Our target is a transcriptional regulator, and here is its sequence: MEGARRSGCPINLTLEVLGDRWSLIVIRDVMFGNRRHFRELLNQSEEGIASNILAARLKHLLEEGLLSKRDDPTHRQKAIYSLTEPSIQLVPLLAQMGAWGVRHTPVTEELAIRARLLAEGGPPLWEAFMAELRALHLGAPAPSRSVIAELQAAFEKVRSRKTEARPGRSRKPSASHPP

The binder we start from, our first baseline, is this: SKERIIRIAERALRRAQRERGLSEGEFEEAFREFLETLALLQEFDDEDAEIGILEQLGVSEAAYRAAK

Everything I say about structure or binding is computed from models, and none of it has been tested at the bench.

### Mutant 1

Three swaps, all on the binder's helix 3: Ala49→Leu, Gly52→Asp and Glu55→Ser. In the baseline, Ala49 sits against the target's Phe38, Gly52 just grazes Arg39 and Leu42, and Glu55 makes a salt bridge with Arg39.

The prediction: with these swaps, the binder will bind the target far worse. The baseline stays. The model can't settle on a way to dock this mutant, so there are no new contacts to read. One likely contributor is Glu55→Ser, since serine has no charge to offer Arg39.

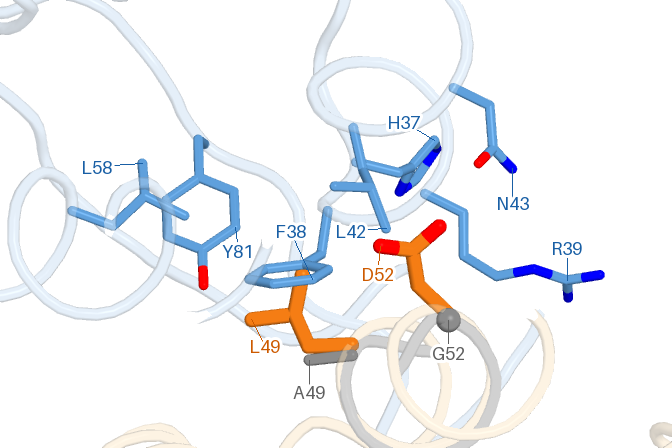
Close-up of Ala49→Leu and Gly52→Asp, with the variant laid onto the earlier design's pose; the old side chains are gray, the new ones orange, and the target's His37, Phe38, Arg39, Leu42, Asn43, Leu58 and Tyr81 blue. Each close-up shows one of several predicted models, with close polar atoms joined by dashes; only those that persist from model to model count as bonds in the text.

### Mutant 2

Next, Leu40→Gln on helix 2, Asp45→Met in the loop after it, and Glu47→Asp at the start of helix 3. Leu40 rests on the target's Ala55 and Ala56. Asp45 only brushes Gln77, while Glu47 touches Gln77 and bonds to it backbone to backbone.

What this mutant does to binding, relative to the baseline, is reduce it, by prediction. We keep the baseline. Gln40 still covers both alanines and Asp47 keeps its hold on Gln77, but Met45 finds nothing steady. Elsewhere, the binder's Phe44 loses Leu58 and Lys59. A polar glutamine is probably a poorer match for two alanines than leucine is.

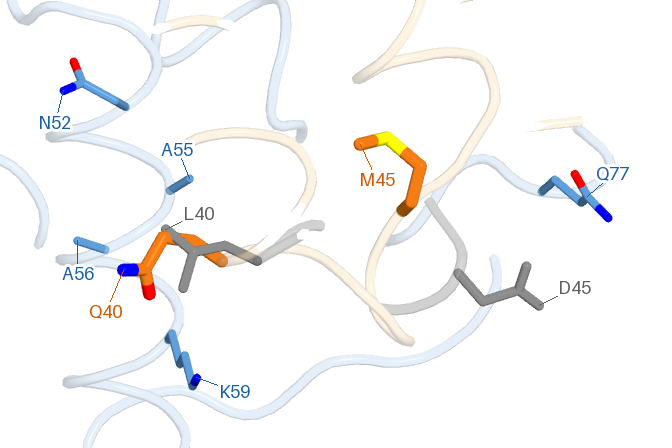
Close-up of Leu40→Gln and Asp45→Met, with the target's Asn52, Ala55, Ala56, Lys59 and Gln77.

### Mutant 3

Now the loop: Glu43→Ala, Phe44→Glu and Asp45→Ala, plus Glu61→Arg on helix 4. Glu43 pairs with the target's Lys59. Phe44 lies on Leu58 and Lys59, and its backbone hydrogen-bonds to Lys69. Asp45 grazes Gln77, and Glu61 makes a salt bridge with Arg39.

Under these four swaps, predicted affinity for the target goes down, and by a lot. The baseline holds. No reliable docked arrangement emerges. Glu61→Arg sets positive against positive at Arg39, which probably hurts, though four swaps at once can't be separated.

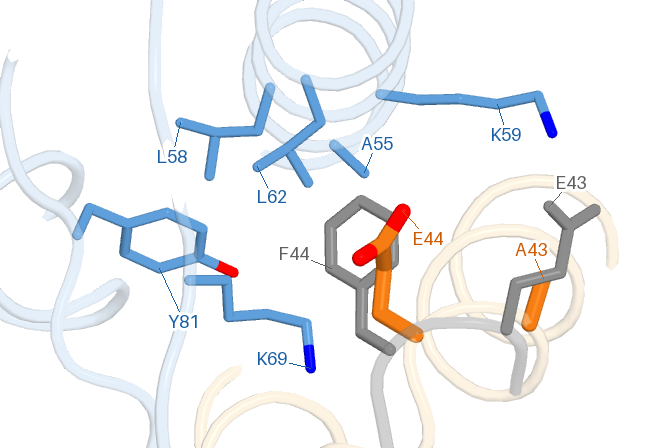
Close-up of Phe44→Glu and Glu43→Ala, with the variant laid onto the earlier design's pose and the target's Ala55, Leu58, Lys59, Leu62, Lys69 and Tyr81.

### Mutant 4

Same loop, different chemistry: Glu43→Ser and Phe44→Pro, with Ala39→Glu on helix 2. Glu43 and Phe44 have the contacts we just saw, and Ala39 touches nothing steadily.

With this trio, the affinity of the binder for the target is predicted to rise. All three swaps carry forward into a new baseline. Ser43 trades the salt bridge for a hydrogen bond to Lys69, while Pro44 and Glu39 have no steady contact. Nearby, Asp46 now reaches Lys78, and Glu55 adds a hydrogen bond to Asn43. Those gains may help, but the contacts don't tell us which swap matters.

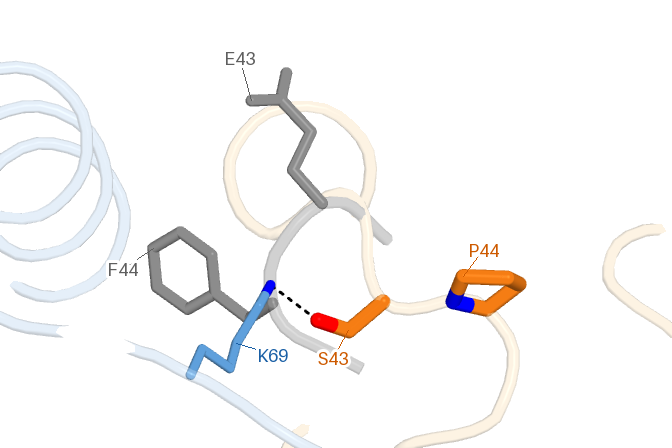
Close-up of Phe44→Pro and Glu43→Ser, with the old binder laid onto the new pose and the target's Lys69.

### Mutant 5

Back to helix 2 with Leu40→Glu, alongside Glu47→Leu and Glu55→Asn on helix 3. Leu40 covers Ala55 and Ala56, Glu47 holds Gln77, and Glu55 now engages both Arg39 and Asn43.

Flag this one as probably much looser than the baseline, which therefore stands. The model offers no trustworthy pose. Leu40→Glu would put a charge against alanines, and Glu55→Asn removes one facing Arg39; either could plausibly cost binding.

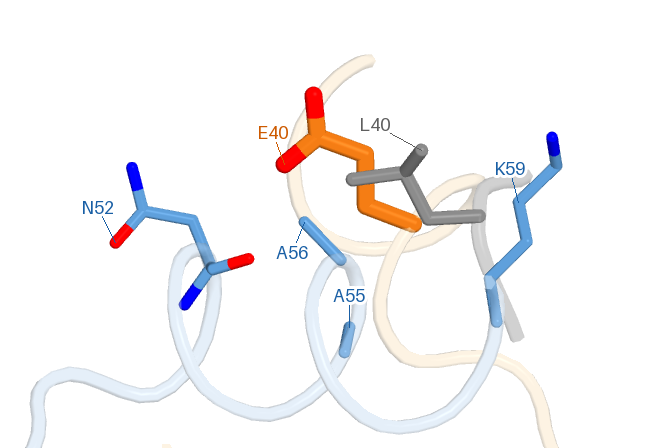
Close-up of Leu40→Glu, with the variant laid onto the earlier design's pose and the target's Asn52, Ala55, Ala56 and Lys59.

### Mutant 6

Leu40→Ser this time, with Ile51→Tyr and Glu55→Asp on helix 3. Leu40 and Glu55 have the same partners as before, and Ile51 lies against the target's Arg39.

The expectation is that this mutant will bind the target far worse, so nothing changes in the baseline. Again the docking is too uncertain to give contacts. Serine is small and polar, so it probably leaves the alanines poorly covered. Note that Glu55→Asp keeps the charge, so charge alone doesn't guarantee a good result.

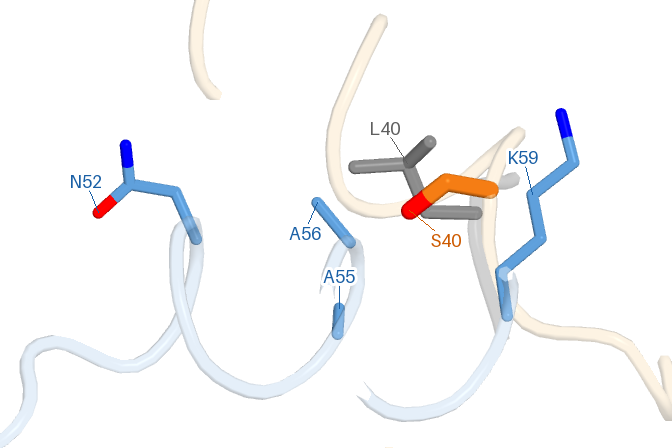
Close-up of Leu40→Ser, with the target's Asn52, Ala55, Ala56 and Lys59.

### Mutant 7

Four swaps: Leu40→Asn on helix 2, Asp45→Leu and Asp46→Thr in the loop, and Glu61→Lys on helix 4. Leu40 sits on its two alanines, Asp45 skims Gln77 and Lys78, Asp46 touches Lys78 and Ala79, and Glu61 pairs with Arg39.

What the mutant does to binding, relative to the baseline, is reduce it sharply, according to the model. We carry nothing forward. The pose is unresolved. Two negative charges near Lys78 disappear and a positive one arrives at Arg39, so lost charge pairing is a fair guess.

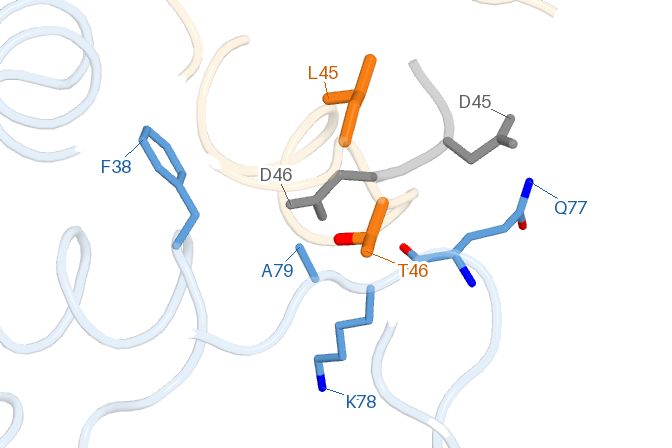
Close-up of Asp46→Thr and Asp45→Leu, with the variant laid onto the earlier design's pose and the target's Phe38, Gln77, Lys78 and Ala79.

### Mutant 8

Leu41→Ser in the loop, then Asp48→Phe, Ala49→Leu and Gln56→Asn on helix 3. Leu41 covers Phe38 and Ala55, and its backbone bonds to Lys69. Asp48 pairs with Arg39 and also touches Lys78. Ala49 meets Phe38. Gln56 lies on Leu42, Ala50 and Ser51, and its side chain hydrogen-bonds to the backbone of Ile49 and Ser51.

Predicted affinity goes down steeply, and the baseline survives. There is no dependable pose to inspect. Asp48→Phe gives up the negative charge facing Arg39, one probable loss among several.

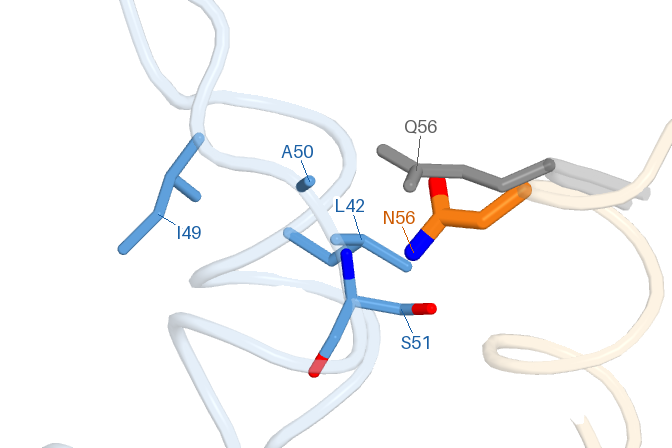
Close-up of Gln56→Asn, with the variant laid onto the earlier design's pose and the target's Leu42, Ile49, Ala50 and Ser51.

### Mutant 9

Leu40→Thr on helix 2, Glu47→Tyr on helix 3, Glu61→Asp on helix 4. The old residues touch Ala55 and Ala56, Gln77, and Arg39, in that order.

With these swaps, the computed affinity falls, again by a wide margin. The baseline remains. The model can't place the mutant with confidence. Asp61 keeps its negative charge, so suspicion leans toward the other two, and threonine is a smaller, more polar cover for the alanines than leucine.

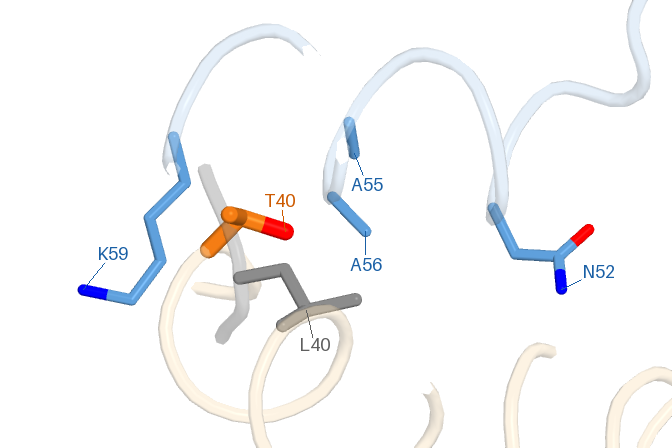
Close-up of Leu40→Thr, with the target's Asn52, Ala55, Ala56 and Lys59.

### Mutant 10

Here are three swaps away from the target: Glu50→Tyr and Leu57→Lys on helix 3, and Arg65→Glu on helix 4. None of the old residues has a steady contact.

Flag it as probably tighter than the baseline. All three join the new baseline. The new residues don't touch the target either. Thr37 picks up hydrogen bonds to Ser51 and Asn52, and the backbone of Gln42 gains one to Lys69, while Gln56 drops Ala50 and Ser51. Any benefit must be indirect, and the contacts don't explain how.

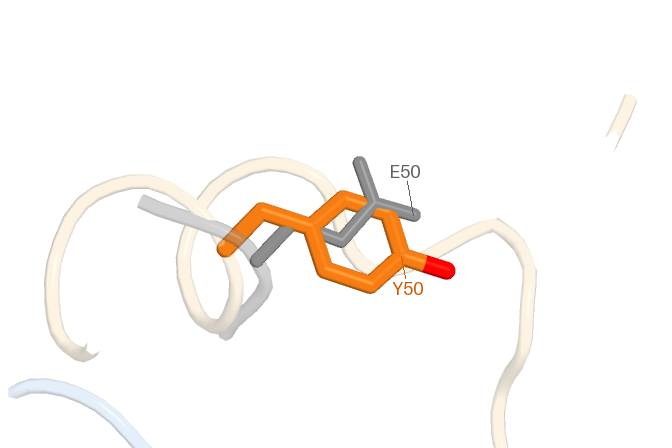
Close-up of Glu50→Tyr, with no target residue close enough to be drawn.

### Mutant 11

Glu33→Asp and Glu36→Asp on helix 2, with Asp45→Asn in the loop. Glu33 hydrogen-bonds to Ser51, Glu36 to Asn52, and Asp45 barely reaches Arg76 and Gln77.

The model expects this mutant to bind the target about equally well, so the baseline doesn't move. Asp33 and Asp36 largely let go, and Thr37 loses its hydrogen bonds, but Asn45 gains one to Gln77. The shorter acids probably reach less far, and the new bond may offset that.

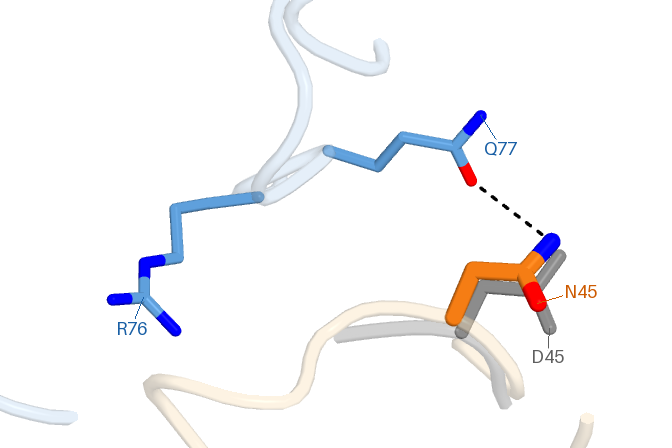
Close-up of Asp45→Asn, with the target's Arg76 and Gln77.

### Mutant 12

Ile5→Phe and Gln17→Leu on helix 1, Leu22→Glu in a loop, and Gln42→Pro in the loop after helix 2. The first three positions touch nothing. Gln42 lies on Lys59, Leu62 and Lys69, with a backbone hydrogen bond to Lys69.

What this mutant does to binding, relative to the baseline, is improve it, the model predicts. All four swaps are carried forward. Pro42 gives up the backbone bond but adds Leu58 to its contacts, and Ser43 gains a hydrogen bond to Asp71. Nonpolar proline probably suits the leucines, though three other swaps came along.

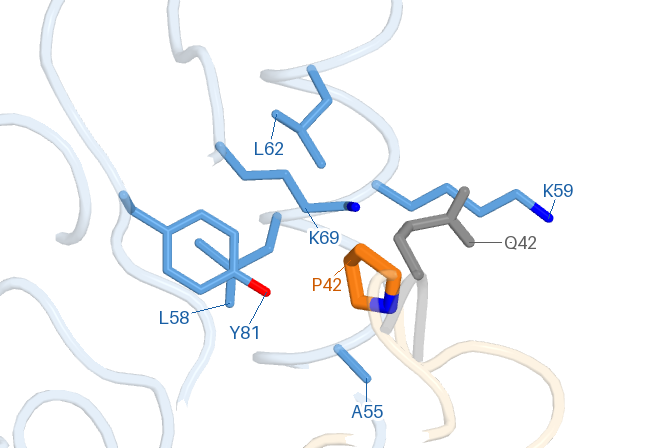
Close-up of Gln42→Pro, with the target's Ala55, Leu58, Lys59, Leu62, Lys69 and Tyr81.

### Mutant 13

Ser43→Tyr in the loop, Glu55→Trp and Gln56→Asn on helix 3. Ser43 bonds to Lys69 and Asp71, Glu55 to Arg39 and Asn43, and Gln56 to the backbone of Ile49 and Ser51.

Predicted affinity goes down, and far down. The baseline stays put. No pose is firm enough to interpret. Tryptophan can't replace glutamate's charge at Arg39, a likely part of the problem.

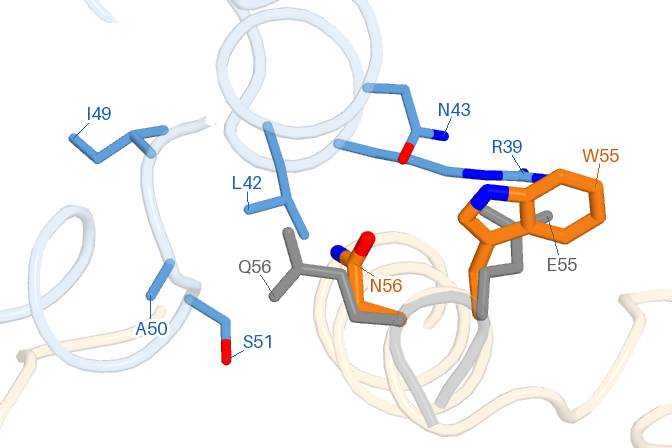
Close-up of Gln56→Asn and Glu55→Trp, with the variant laid onto the earlier design's pose and the target's Arg39, Leu42, Asn43, Ile49, Ala50 and Ser51.

### Mutant 14

Phe5→Ile on helix 1, Glu36→Arg on helix 2, and Pro42→Glu in the loop. Only Pro42 has steady contacts: Leu58, Lys59, Leu62 and Lys69.

With these swaps, affinity is predicted to fall, plainly but not drastically. We keep Pro42 and the rest of the baseline. Glu42 makes a salt bridge with Lys59 and a backbone hydrogen bond to Lys69, yet loses the leucines. Since the other two positions touch nothing before or after, that lost nonpolar contact is the leading suspect, not a proven one.

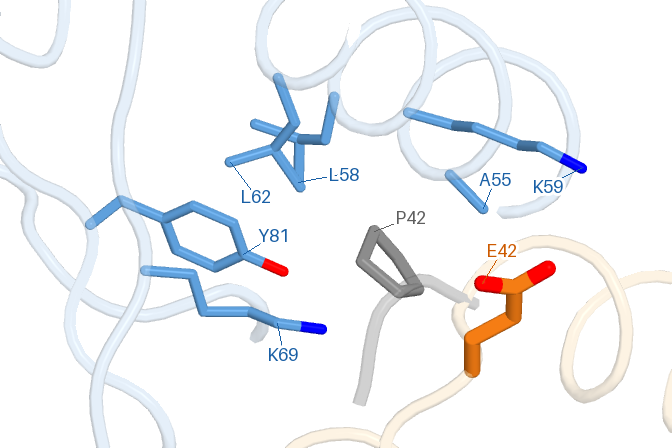
Close-up of Pro42→Glu, with the target's Ala55, Leu58, Lys59, Leu62, Lys69 and Tyr81.

### Mutant 15

Three on helix 3: Asp48→Glu, Ile51→Leu and Glu55→Trp. All three old residues meet Arg39, with Asp48 and Glu55 as its salt-bridge partners.

Flag it as probably far looser than the baseline, which stands. The docking is unresolved. Two of the swaps are conservative, so losing the charge at 55 is the easiest suspect, but nothing here isolates it.

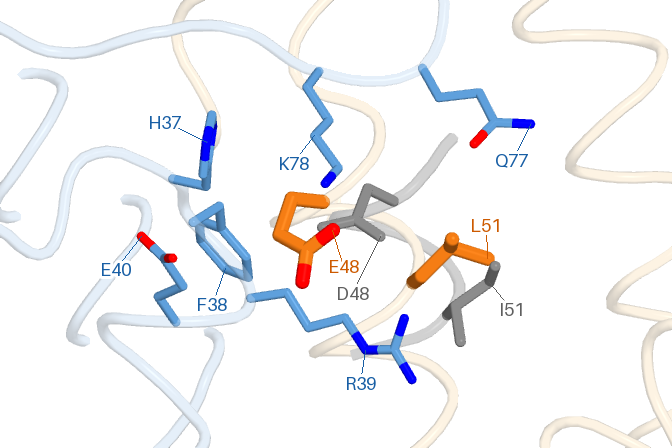
Close-up of Asp48→Glu and Ile51→Leu, with the variant laid onto the earlier design's pose and the target's His37, Phe38, Arg39, Glu40, Gln77 and Lys78.

### Mutant 16

Asp46→Gln in the loop, Glu47→Asp and Ala49→Phe on helix 3. Asp46 touches Lys78 and hydrogen-bonds to the backbone of Ala79, Glu47 grazes Arg76, and Ala49 sits on Phe38.

The prediction is that this mutant will bind the target much worse. The baseline is unchanged. This time we do get contacts, and many look good: Gln46 covers Gln77, Lys78 and Ala79, Asp47 bonds to Gln77, and Phe49 stays on Phe38. But Pro42 loses Leu58, Leu62 and Lys69. Phenylalanine's bulk may shift the fit, though the contacts don't fully account for so large a drop.

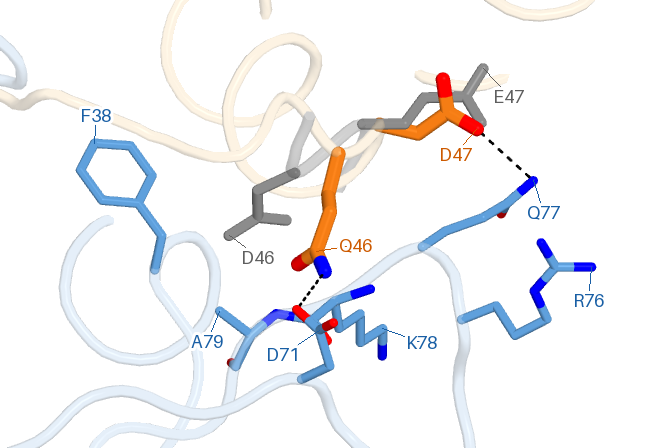
Close-up of Asp46→Gln and Glu47→Asp, with the target's Phe38, Asp71, Arg76, Gln77, Lys78 and Ala79.

### Mutant 17

Phe5→Tyr on helix 1, Thr37→Asn on helix 2, Gly52→Gln on helix 3. Phe5 touches nothing, Thr37 rests on Ser51 and Asn52, and Gly52 skims Arg39, Leu42 and Asn43.

What it does to binding, relative to the baseline, is reduce it greatly, on the model's estimate. Nothing is carried forward. There is no settled pose. Glycine has no side chain, so glutamine's size may be hard to fit there.

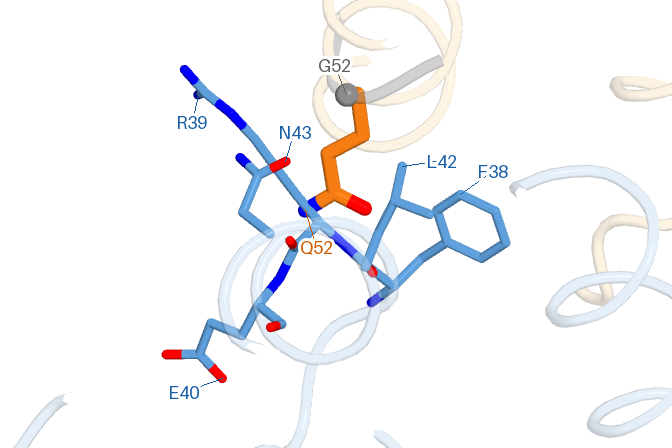
Close-up of Gly52→Gln, with the variant laid onto the earlier design's pose and the target's Phe38, Arg39, Glu40, Leu42 and Asn43.

### Mutant 18

Phe5→Tyr again, with Ala49→Tyr on helix 3 and Glu61→Asn on helix 4. Ala49 meets Phe38, and Glu61 pairs with Arg39.

Predicted affinity goes down, once more by a large amount, and the baseline keeps its place. Tyr49 covers Phe38 and Ala55, and Tyr5 brushes Gln77, but Asn61 merely grazes Arg39. Neutral asparagine can't form that salt bridge, which probably contributes.

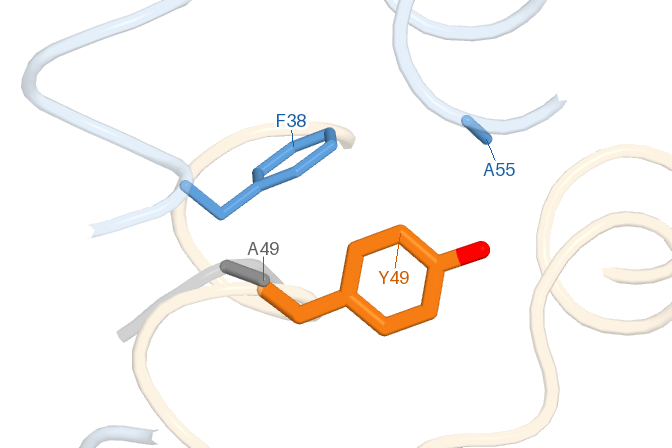
Close-up of Ala49→Tyr, with the target's Phe38 and Ala55.

### The design we end with

The overall best is the baseline set by mutant 12, predicted to bind far better than the starting design: SKERFIRIAERALRRALRERGESEGEFEEAFREFLETLELLPSPDDEDAYIGILEQKGVSEAAYEAAK

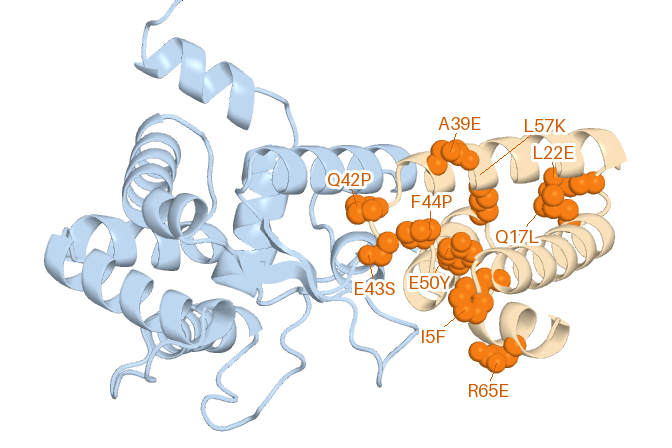
The whole final complex, with the target pale blue, the binder pale orange, and the side chains that differ from the start shown as orange spheres.

### What this target wants

The predictions favor negative charge around the target's Arg39, supplied by the binder's Asp48, Glu55 and Glu61. Every mutant that changes one of these is predicted to do far worse, even when the charge is kept, but always with other swaps alongside.

At 40, they favor leucine over the target's Ala55; the five polar or charged replacements all come with losses, again in company. At 49, next to Phe38, they favor small alanine: leucine, phenylalanine and tyrosine all appear in poor mutants. Gly52 looks similar, with aspartate and glutamine both faring badly.

In the loop, proline at 42 suits Leu58 and Leu62 better than glutamate seems to, and serine at 43 can bond to Lys69 and Asp71. Gln56 and Thr37 are best left alone, on thinner evidence. Position 45 looks tolerant, since asparagine there comes with no predicted change.

So keep the acids facing Arg39, keep position 40 greasy, and avoid bulk at 49 and 52. And remember mutant 10: swaps that never touch the target can still accompany a predicted gain.